The starting design is a 115-residue nanobody (VHH) with no reliably modelled position on its target, argininosuccinate lyase from Citreimonas salinaria. All structures and binding outcomes here are computed rather than measured.

Target sequence: MTRLVLISCFSAVCLSTSALAQDTFTLDNNTGYTITAVFAAPSEDDDWGPNILGERIAHRETMEVTLDTETSGCMWDLRYEFSDGEFFEEYEVDVCRISGESYILE

Starting nanobody: QVQLQESGGGLVQAGGSLRLSCAASGSVSSRAIRTWYRQAPGKQREWVATMFGSGGKIYASSVEGRFTLSRDNAKNTVYLQMNSLKPEDTAVYYCNLHQRGVDYWGQGTQVTVSS

In silico complex, binder last:
């Protein structure tokens, strides 16, 4: 009688899947307005961070946004301010699903 | 009611490393947002990296992969590990602490990267 010892290795694939979730997406401004500020915060935090925008994003221009999904997970809140004084906020955006893709504002 | 002191700046050759520290004194919330900025001569102050109260971090694209935030909550101190330094990283580095709608600023620490 032979006892089979099954070594169950939880692959680093679950952790590698977190590492395969790209921290970066492309923000594509198709709104007709210039974006003058961008904010991103983990959804579990109460306050926005600082403006992360280096240069303004004109209509039909893009910006790469890189977020730490390893520590804070996939759910982030996003805020955009525009040249006309308006703003737009999105809550609980799954940035892991848009990683490596264009996120189009229109 | 909160004071910040940066340290760890200096002169380093390109490709080198430095570790900046920002120690906070006073009443610091566990939800405080800790941010590094830098300002090169003749330029506007530039955002570098932010650590949220949750521990979440975001980095400017110009430093992503080279700079790493960390913290020691017992000392109310955040750190910026700067690796693979470039001459364009030369600036005065300022730390900011944001809590309860108020910003607190340090005096800055000079980082100079020679080519």
């Amino acid at each position: 009688m032979t006892r089979l010892v099954l070594i169950s290795c939880f692959s680093a694939v679950c952790l590698s899947t977190s590492a395969l979730a790209q921290d970066t997406f492309t923000l594509d401004n198709n709104t007709g307005y210039t974006i003058t500020a961008v904010f991103a915060a983990p959804s579990e935090d109460d306050d926005w961070g600082p403006n992360i925008l280096g240069e303004r994003i004109a209509h039909r221009e893009t910006m790469e946004v890189t977020l730490d999904t390893e520590t804070s997970g996939c759910m982030w809140d996003l805020r955009y301010e525009f040249s006309d004084g308006e703003f737009f906020e999105e809550y609980e955006v799954d940035v892991c699903r848009i990683s490596g893709e264009s996120y189009i504002l229109e | 009611q909160v004071q910040l002191q940066e340290s760890g700046g200096g002169l380093v050759q390109a490709g080198g490393s430095l570790r900046l520290s920002c120690a906070a004194s006073g009443s610091v919330s566990s939800r405080a947002i800790r941010t590094w900025y830098r300002q090169a001569p003749g330029k506007q102050r530039e955002w570098v990296a932010t650590m949220f109260g949750s521990g979440g971090k975001i980095y400017a694209s110009s430093v992503e992969g080279r700079f790493t935030l960390s913290r020691d909550n017992a000392k109310n101190t955040v750190y910026l590990q700067m690796n693979s330094l470039k001459p364009e990283d030369t600036a005065v580095y300022y730390c900011n602490l944001h809590q309860r709608g108020v910003d607190y600023w340090g005096q800055g620490t000079q980082v100079t990267v020679s080519s």

Numbering runs sequentially along each chain, without an antibody scheme. Each candidate is built on the best design so far, called the baseline, and compared with it.

## Candidate 1: positions 31 and 54

The binder replacements p.Arg31Gln in CDR1 and p.Ser54Tyr in CDR2 remove a charge and add an aromatic ring. Neither original residue has assignable contacts. The pair would seem to lower predicted affinity, so the baseline stays. The binder's placement remains too uncertain to explain why.

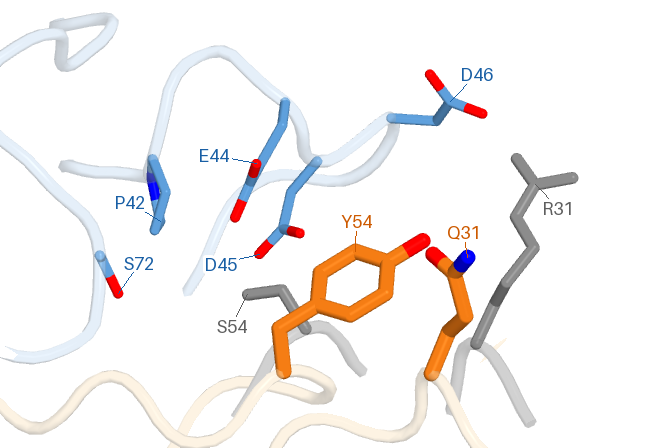
Replacements p.Ser54Tyr and p.Arg31Gln, old side chains gray and new ones orange, with target Pro42, Glu44, Asp45, Asp46 and Ser72 in blue. Each close-up shows one of several predicted models, with close polar atoms joined by dashes; a bond that most other predictions lack is treated as absent in the text.

## Candidate 2: positions 50 and 56

In CDR2, still without defined partners, p.Thr50Ala trims a side chain and p.Gly56Arg adds a long, positive one. Carrying both, the binder is predicted to bind less well, and they are dropped. No dependable interface emerges to suggest a cause.

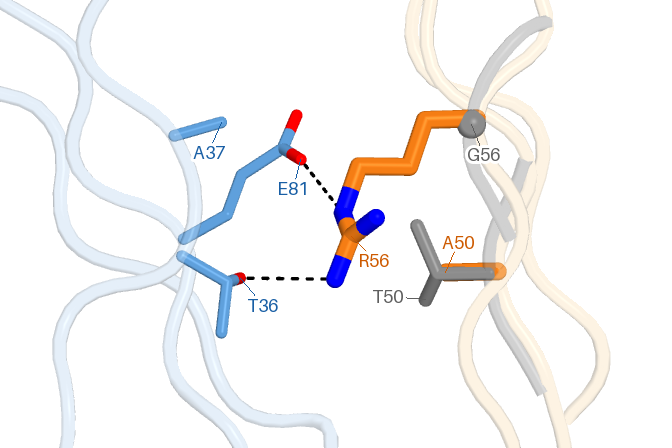
Replacements p.Gly56Arg and p.Thr50Ala, the old binder superposed on the new placement, with target Thr36, Ala37 and Glu81.

## Candidate 3: positions 31 and 58

Here p.Arg31Lys keeps a positive charge in CDR1, while p.Ile58Asn makes a hydrophobic CDR2 position polar. The old contacts are unknown. Once both are in the sequence, affinity is expected to fall, so neither is kept. How this candidate docks is also unresolved.

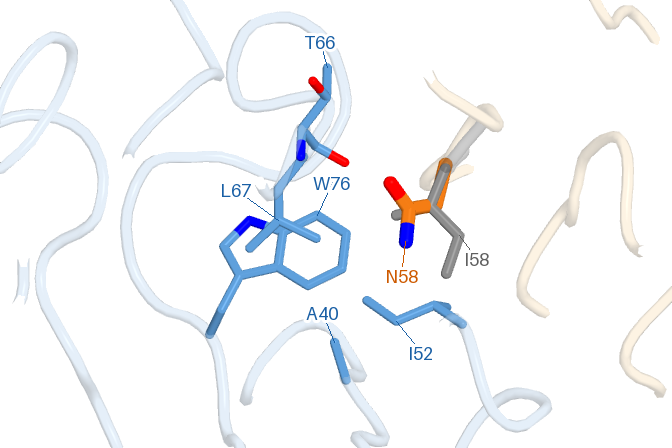
Replacement p.Ile58Asn with target Ala40, Ile52, Thr66, Leu67 and Trp76.

## Candidate 4: positions 52 and 98

Two rings without established contacts are removed by p.Phe52Ile in CDR2 and p.His98Lys in CDR3. This appears to leave computed affinity lower, and the baseline stands. Without a trustworthy complex, the cause stays open.

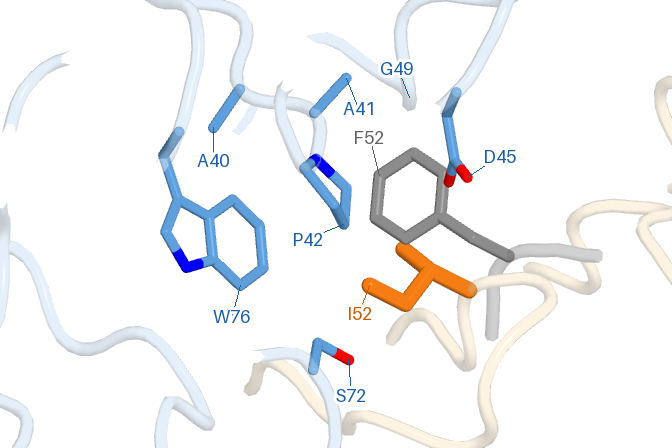
Replacement p.Phe52Ile with target Ala41, Pro42, Gly49 and Trp76.

## Candidate 5: positions 54 and 59

In CDR2, p.Ser54Thr adds a methyl group and p.Tyr59Ile exchanges an aromatic side chain for an aliphatic one, again at positions with no known partners. With these, modelled binding is impaired, and both are discarded. The geometry is still too doubtful to interpret.

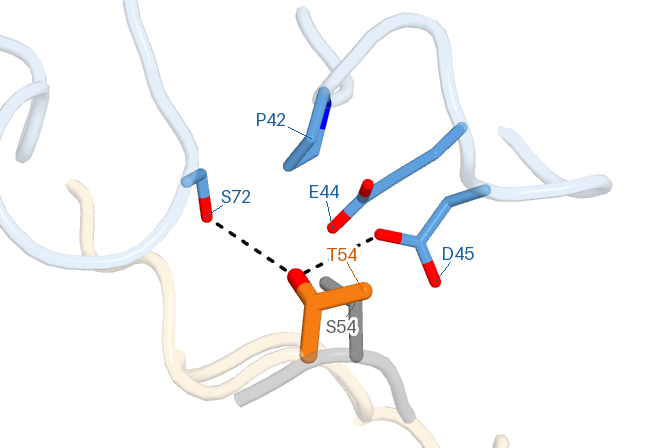
Replacement p.Ser54Thr with target Pro42, Glu44, Asp45 and Ser72.

## Candidate 6: positions 31 and 98

The CDR1 replacement p.Arg31Lys returns, now with p.His98Arg in CDR3, and neither old residue has a settled contact. Once they are in place, predicted affinity is higher, and this becomes the baseline.

The binder now docks in a defined way. Its Lys31 forms a salt bridge with target Asp46 and a hydrogen bond to the backbone of target Glu44. Its Arg98 rests against target Asp47 and hydrogen-bonds to the backbone of target Trp48. Positive side chains plausibly suit this acidic loop, but shape probably matters too, since the start already has arginine at 31.

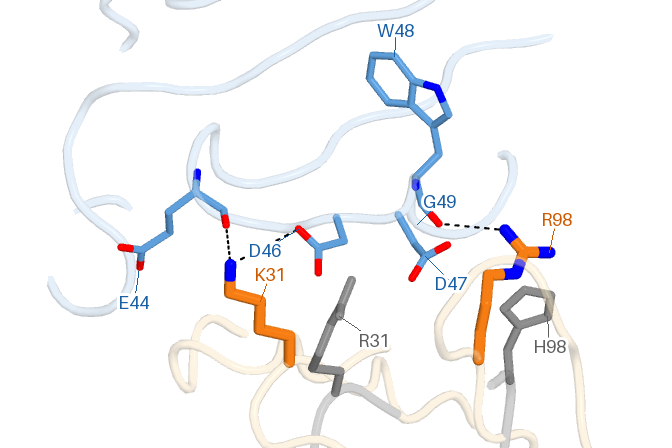
Replacements p.Arg31Lys and p.His98Arg with target Glu44, Asp46, Asp47 and Trp48.

## Candidate 7: positions 55 and 98

In CDR2, p.Gly55His enlarges a residue that grazes target Asp68, Thr71 and Ser72, while p.Arg98His removes the CDR3 arginine contacting target Asp47 and Trp48. The pair would seem to leave predicted affinity far lower and is rejected. The defined docking disappears, perhaps through crowding at 55, histidine's shorter reach at 98, or both.

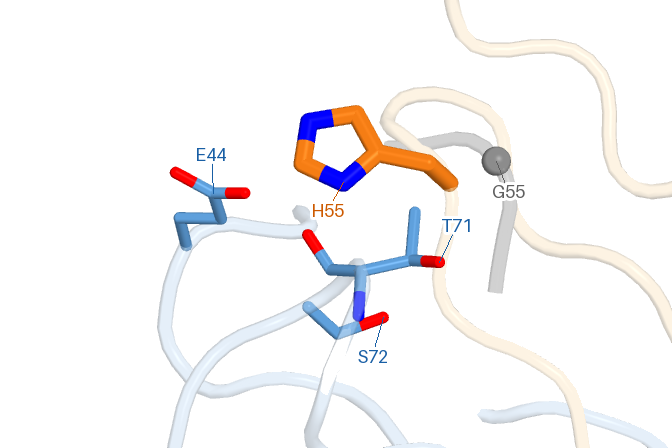
Replacement p.Gly55His with target Glu44, Thr71 and Ser72.

## Candidate 8: positions 53 and 99

The replacements p.Gly53Tyr in CDR2 and p.Gln99Pro in CDR3 alter residues that only brush target Asp45 and Asp47, respectively. Carrying them, the binder is greatly impaired in predicted binding, so the baseline holds. No reliable placement remains. Losing glycine and gaining proline both restrict the backbone, which may distort the loops.

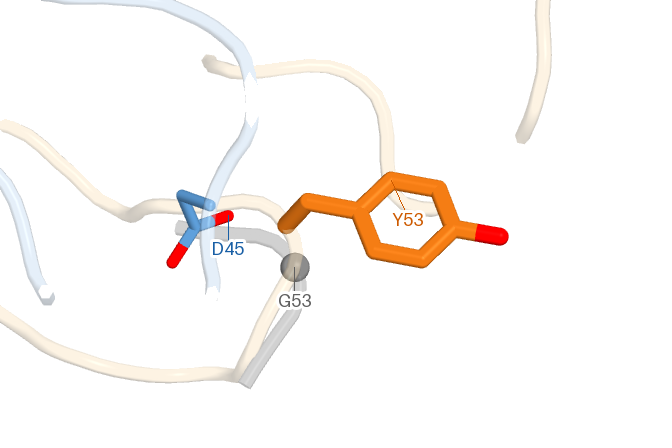
Replacement p.Gly53Tyr with target Asp45.

## Candidate 9: positions 50 and 56

Bulk enters CDR2 through p.Thr50Arg and p.Gly56Tyr. The threonine lies against target Pro50, and the glycine's backbone hydrogen-bonds to target Ser72. Once both are replaced, affinity is expected to drop sharply, and neither replacement is kept. The complex becomes uncertain, possibly because arginine fits poorly where the small threonine sits.

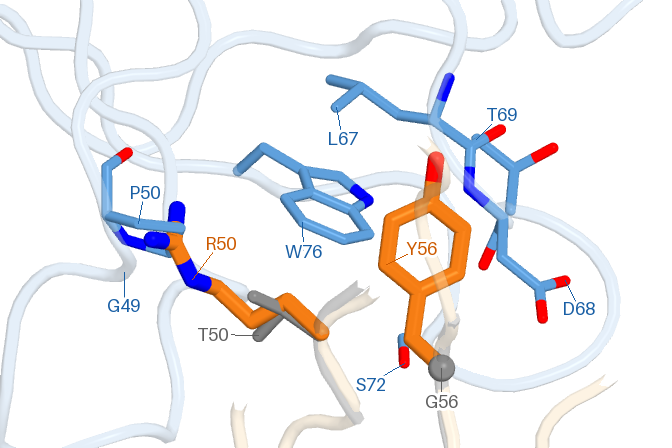
Replacements p.Gly56Tyr and p.Thr50Arg, superposed on the baseline's placement, with target Pro50, Asp68, Ser72 and Trp76.

## Candidate 10: positions 58 and 101

In CDR2, p.Ile58Leu reshapes a side chain touching target Leu67. In CDR3, p.Gly101Glu adds an acid where the backbone hydrogen-bonds to target Asp47. Together they appear to leave computed affinity far higher, and both enter the baseline.

Both positions keep their contacts. Elsewhere, binder Arg98 gains a salt bridge with target Asp47, while binder Lys57 loses one with target Asp68. Glutamate may steady CDR3 or leucine may fit better, but the contacts do not clearly explain so large a gain.

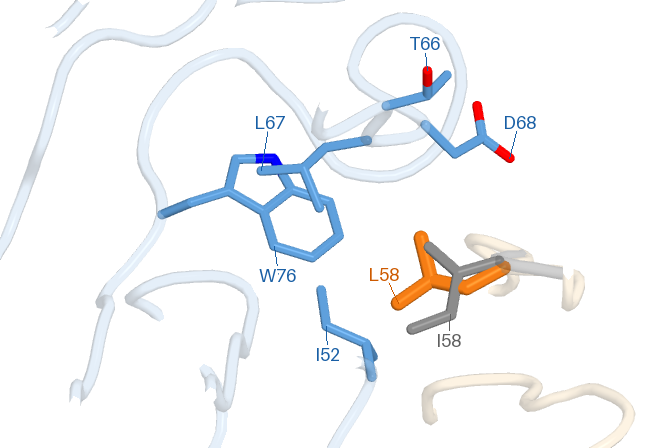
Replacement p.Ile58Leu with target Ile52, Leu67, Asp68 and Trp76.

## Candidate 11: positions 55 and 56

Adjacent CDR2 glycines acquire side chains through p.Gly55Leu and p.Gly56Asn. The first glycine skims target Asp68, Thr71 and Ser72, and the second bonds to that serine through its backbone. With this pair, the binder is predicted to bind far worse, and the baseline stays. Its position is no longer well defined, which again suggests that 55 needs glycine's size or flexibility.

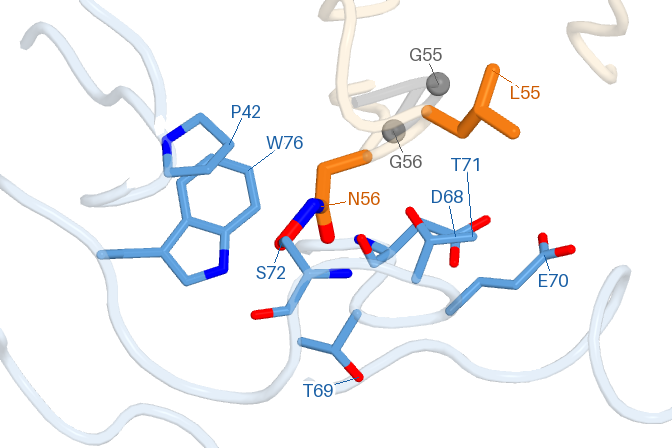
Replacements p.Gly56Asn and p.Gly55Leu with target Asp68, Thr71, Ser72 and Trp76.

## Candidate 12: positions 57 and 101

Two charged residues turn hydrophobic with p.Lys57Leu in CDR2 and p.Glu101Val in CDR3. Their backbones hydrogen-bond to target Asp68 and Asp47, respectively. Once these replacements are in, modelled affinity is far lower, and they are dropped.

Both backbone bonds survive, and binder Phe52 and Leu58 gain contacts with target Asp45 and Trp76, respectively. However, binder Arg98 loses its packing and salt bridge with target Asp47, and binder Ser54 its packing against target Ser72. These indirect losses probably outweigh the gains.

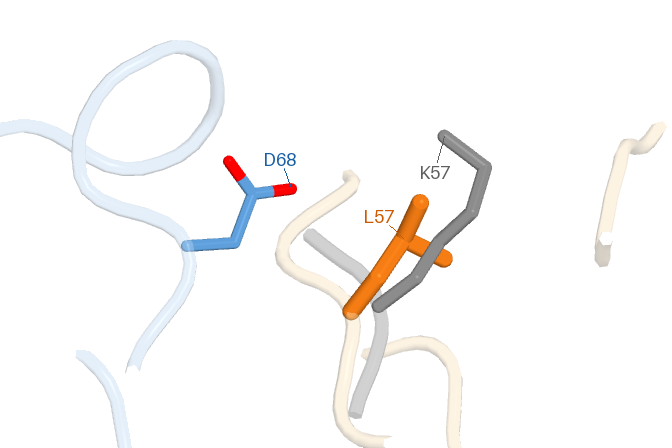
Replacement p.Lys57Leu with target Asp68.

## Candidate 13: positions 54 and 98

In CDR2, p.Ser54Gly removes a side chain that touches and hydrogen-bonds to target Ser72. In CDR3, p.Arg98His removes the salt-bridge partner of target Asp47. This would seem to leave predicted affinity far lower, so the baseline is retained.

Binder Gly54 and His98 merely graze target Thr71 and Asp47, and binder Arg100 and Glu101 lose their backbone bonds to that aspartate. New contacts from binder Phe52, Lys57 and Leu58 apparently cannot compensate. Arginine at 98 may help hold CDR3 against the target.

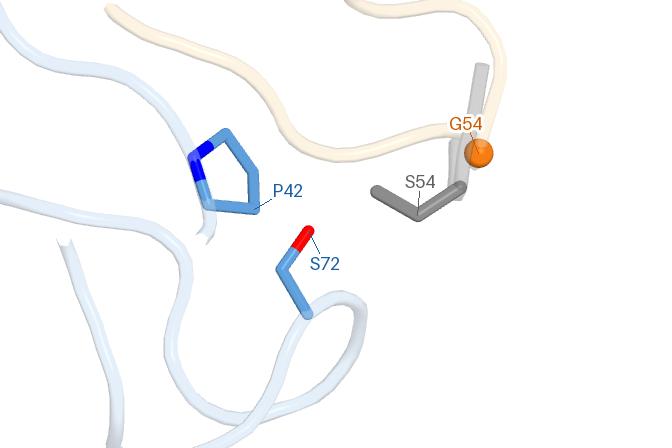
Replacement p.Ser54Gly with target Pro42 and Ser72.

## Candidate 14: positions 31 and 54

Here p.Lys31Tyr replaces the CDR1 lysine bonded to target Glu44 and Asp46, and p.Ser54Thr enlarges the CDR2 serine bonded to target Ser72. Carrying both, the binder is severely impaired in computed binding, and neither is adopted.

Binder Tyr31 lies against target Glu44 and Asp45, while binder Thr54 keeps the serine's contacts and also meets target Glu44. Loss of the lysine's salt bridge and hydrogen bond is the likelier cause, though it is not isolated.

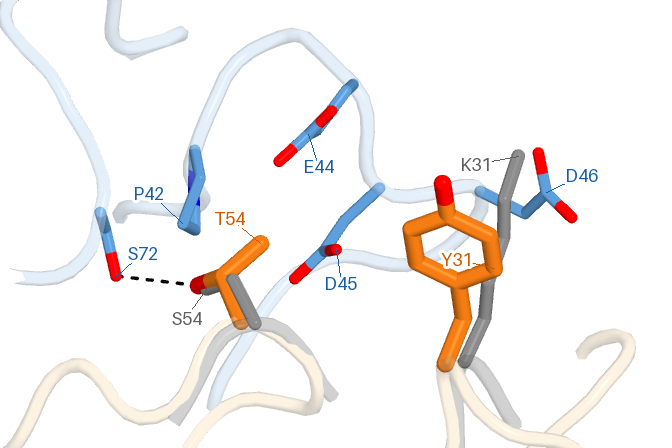
Replacements p.Ser54Thr and p.Lys31Tyr with target Glu44, Asp45, Asp46 and Ser72.

## Candidate 15: positions 54 and 56

The replacements p.Ser54Asp and p.Gly56Arg put opposite charges at two CDR2 positions that hydrogen-bond to target Ser72. Once they are in the sequence, affinity is expected to be higher, making this the baseline.

Binder Arg56 lies against target Pro42, Asp68, Ser72 and Trp76 and hydrogen-bonds to the backbone of target Met75. Binder Leu58 also reaches that tryptophan. Binder Asp54 touches target Pro42 and Ser72 but sits near the like charge of target Glu44. The broader contact probably outweighs this repulsion. Context seems to matter, since p.Gly56Arg also appears in candidate 2, with a different partner and baseline.

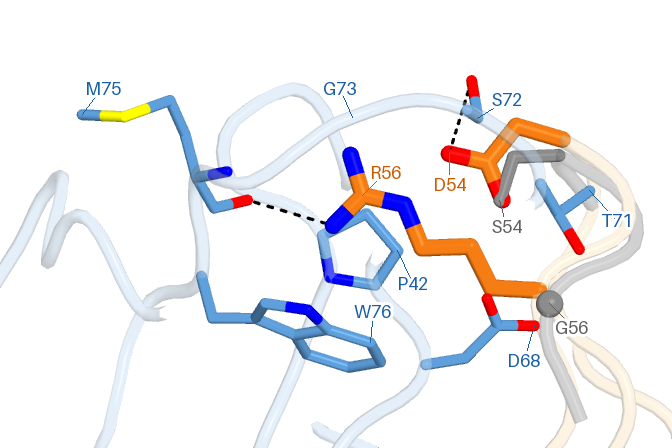
Replacements p.Gly56Arg and p.Ser54Asp with target Pro42, Asp68, Ser72, Met75 and Trp76.

## Candidate 16: positions 54 and 100

In CDR2, p.Asp54Phe replaces the acid beside target Pro42, Glu44 and Ser72. In CDR3, p.Arg100Gln neutralizes a residue whose backbone bonds to target Asp47. The pair appears to leave modelled affinity far lower and is discarded. No credible docking persists. The ring may be too bulky, or the lost positive charge may matter near the acidic loop.

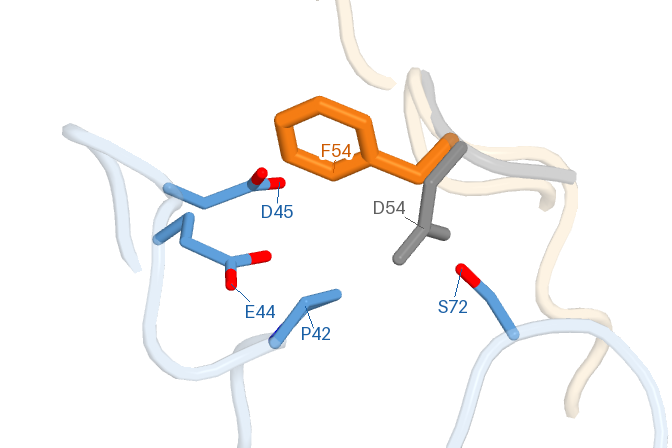
Replacement p.Asp54Phe, superposed on the baseline's placement, with target Pro42, Glu44, Asp45 and Ser72.

## Candidate 17: positions 50 and 100

With p.Thr50Trp, a large ring replaces the CDR2 threonine against target Pro50, while p.Arg100Lys keeps the charge where the CDR3 backbone bonds to target Asp47. Carrying these, the binder is predicted to bind far more weakly, so the baseline stands. Its placement becomes unreliable. Crowding at 50 would fit candidate 9 too, although a need for arginine at 100 is also possible.

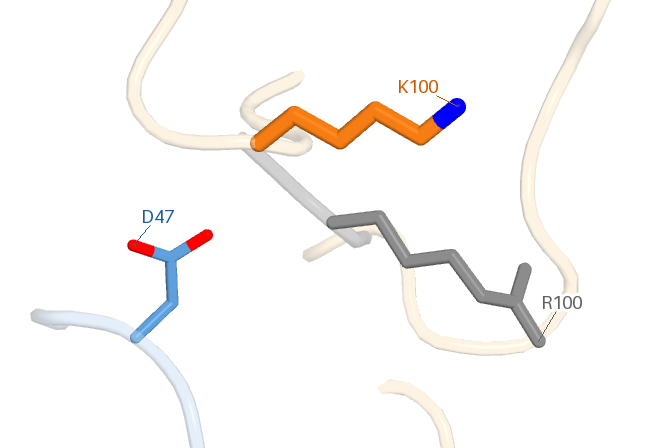
Replacement p.Arg100Lys with target Asp47.

## The resulting design

The best design is candidate 15, with a confidently modelled interface and far better predicted binding than the start. It carries p.Arg31Lys, p.Ser54Asp, p.Gly56Arg, p.Ile58Leu, p.His98Arg and p.Gly101Glu.

Final sequence: QVQLQESGGGLVQAGGSLRLSCAASGSVSSKAIRTWYRQAPGKQREWVATMFGDGRKLYASSVEGRFTLSRDNAKNTVYLQMNSLKPEDTAVYYCNLRQREVDYWGQGTQVTVSS

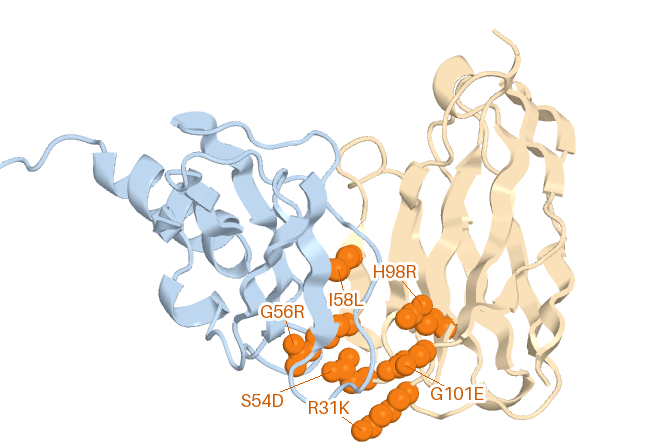
The whole final complex, target pale blue and binder pale orange, with side chains that differ from the start as orange spheres.

## What this target wants

Every candidate pairs two replacements, so preferences at single positions are inferences. Along the target's acidic loop, the predictions favor positive side chains: binder Lys31 for target Asp46, and binder Arg98 for target Asp47. The backbones of binder Arg100 and Glu101 hold that same Asp47.

Beside this loop, they favor nonpolar contact. Binder Phe52 and Leu58 share target Trp76, binder Ile33 meets target Asp47 and Gly49, and binder Thr50 and framework Trp47 cover target Pro50. A long arginine at binder position 56, paired with a small aspartate at 54, extends the interface.

The predictions argue against bulk at binder position 50, aromatic rings at 54, replacing the glycines at 53 and 55, neutral residues at 31 and histidine at 98. They also favor keeping binder Lys57, Arg100 and Glu101, whose side chains may support the interface even though their direct bonds come from the backbone.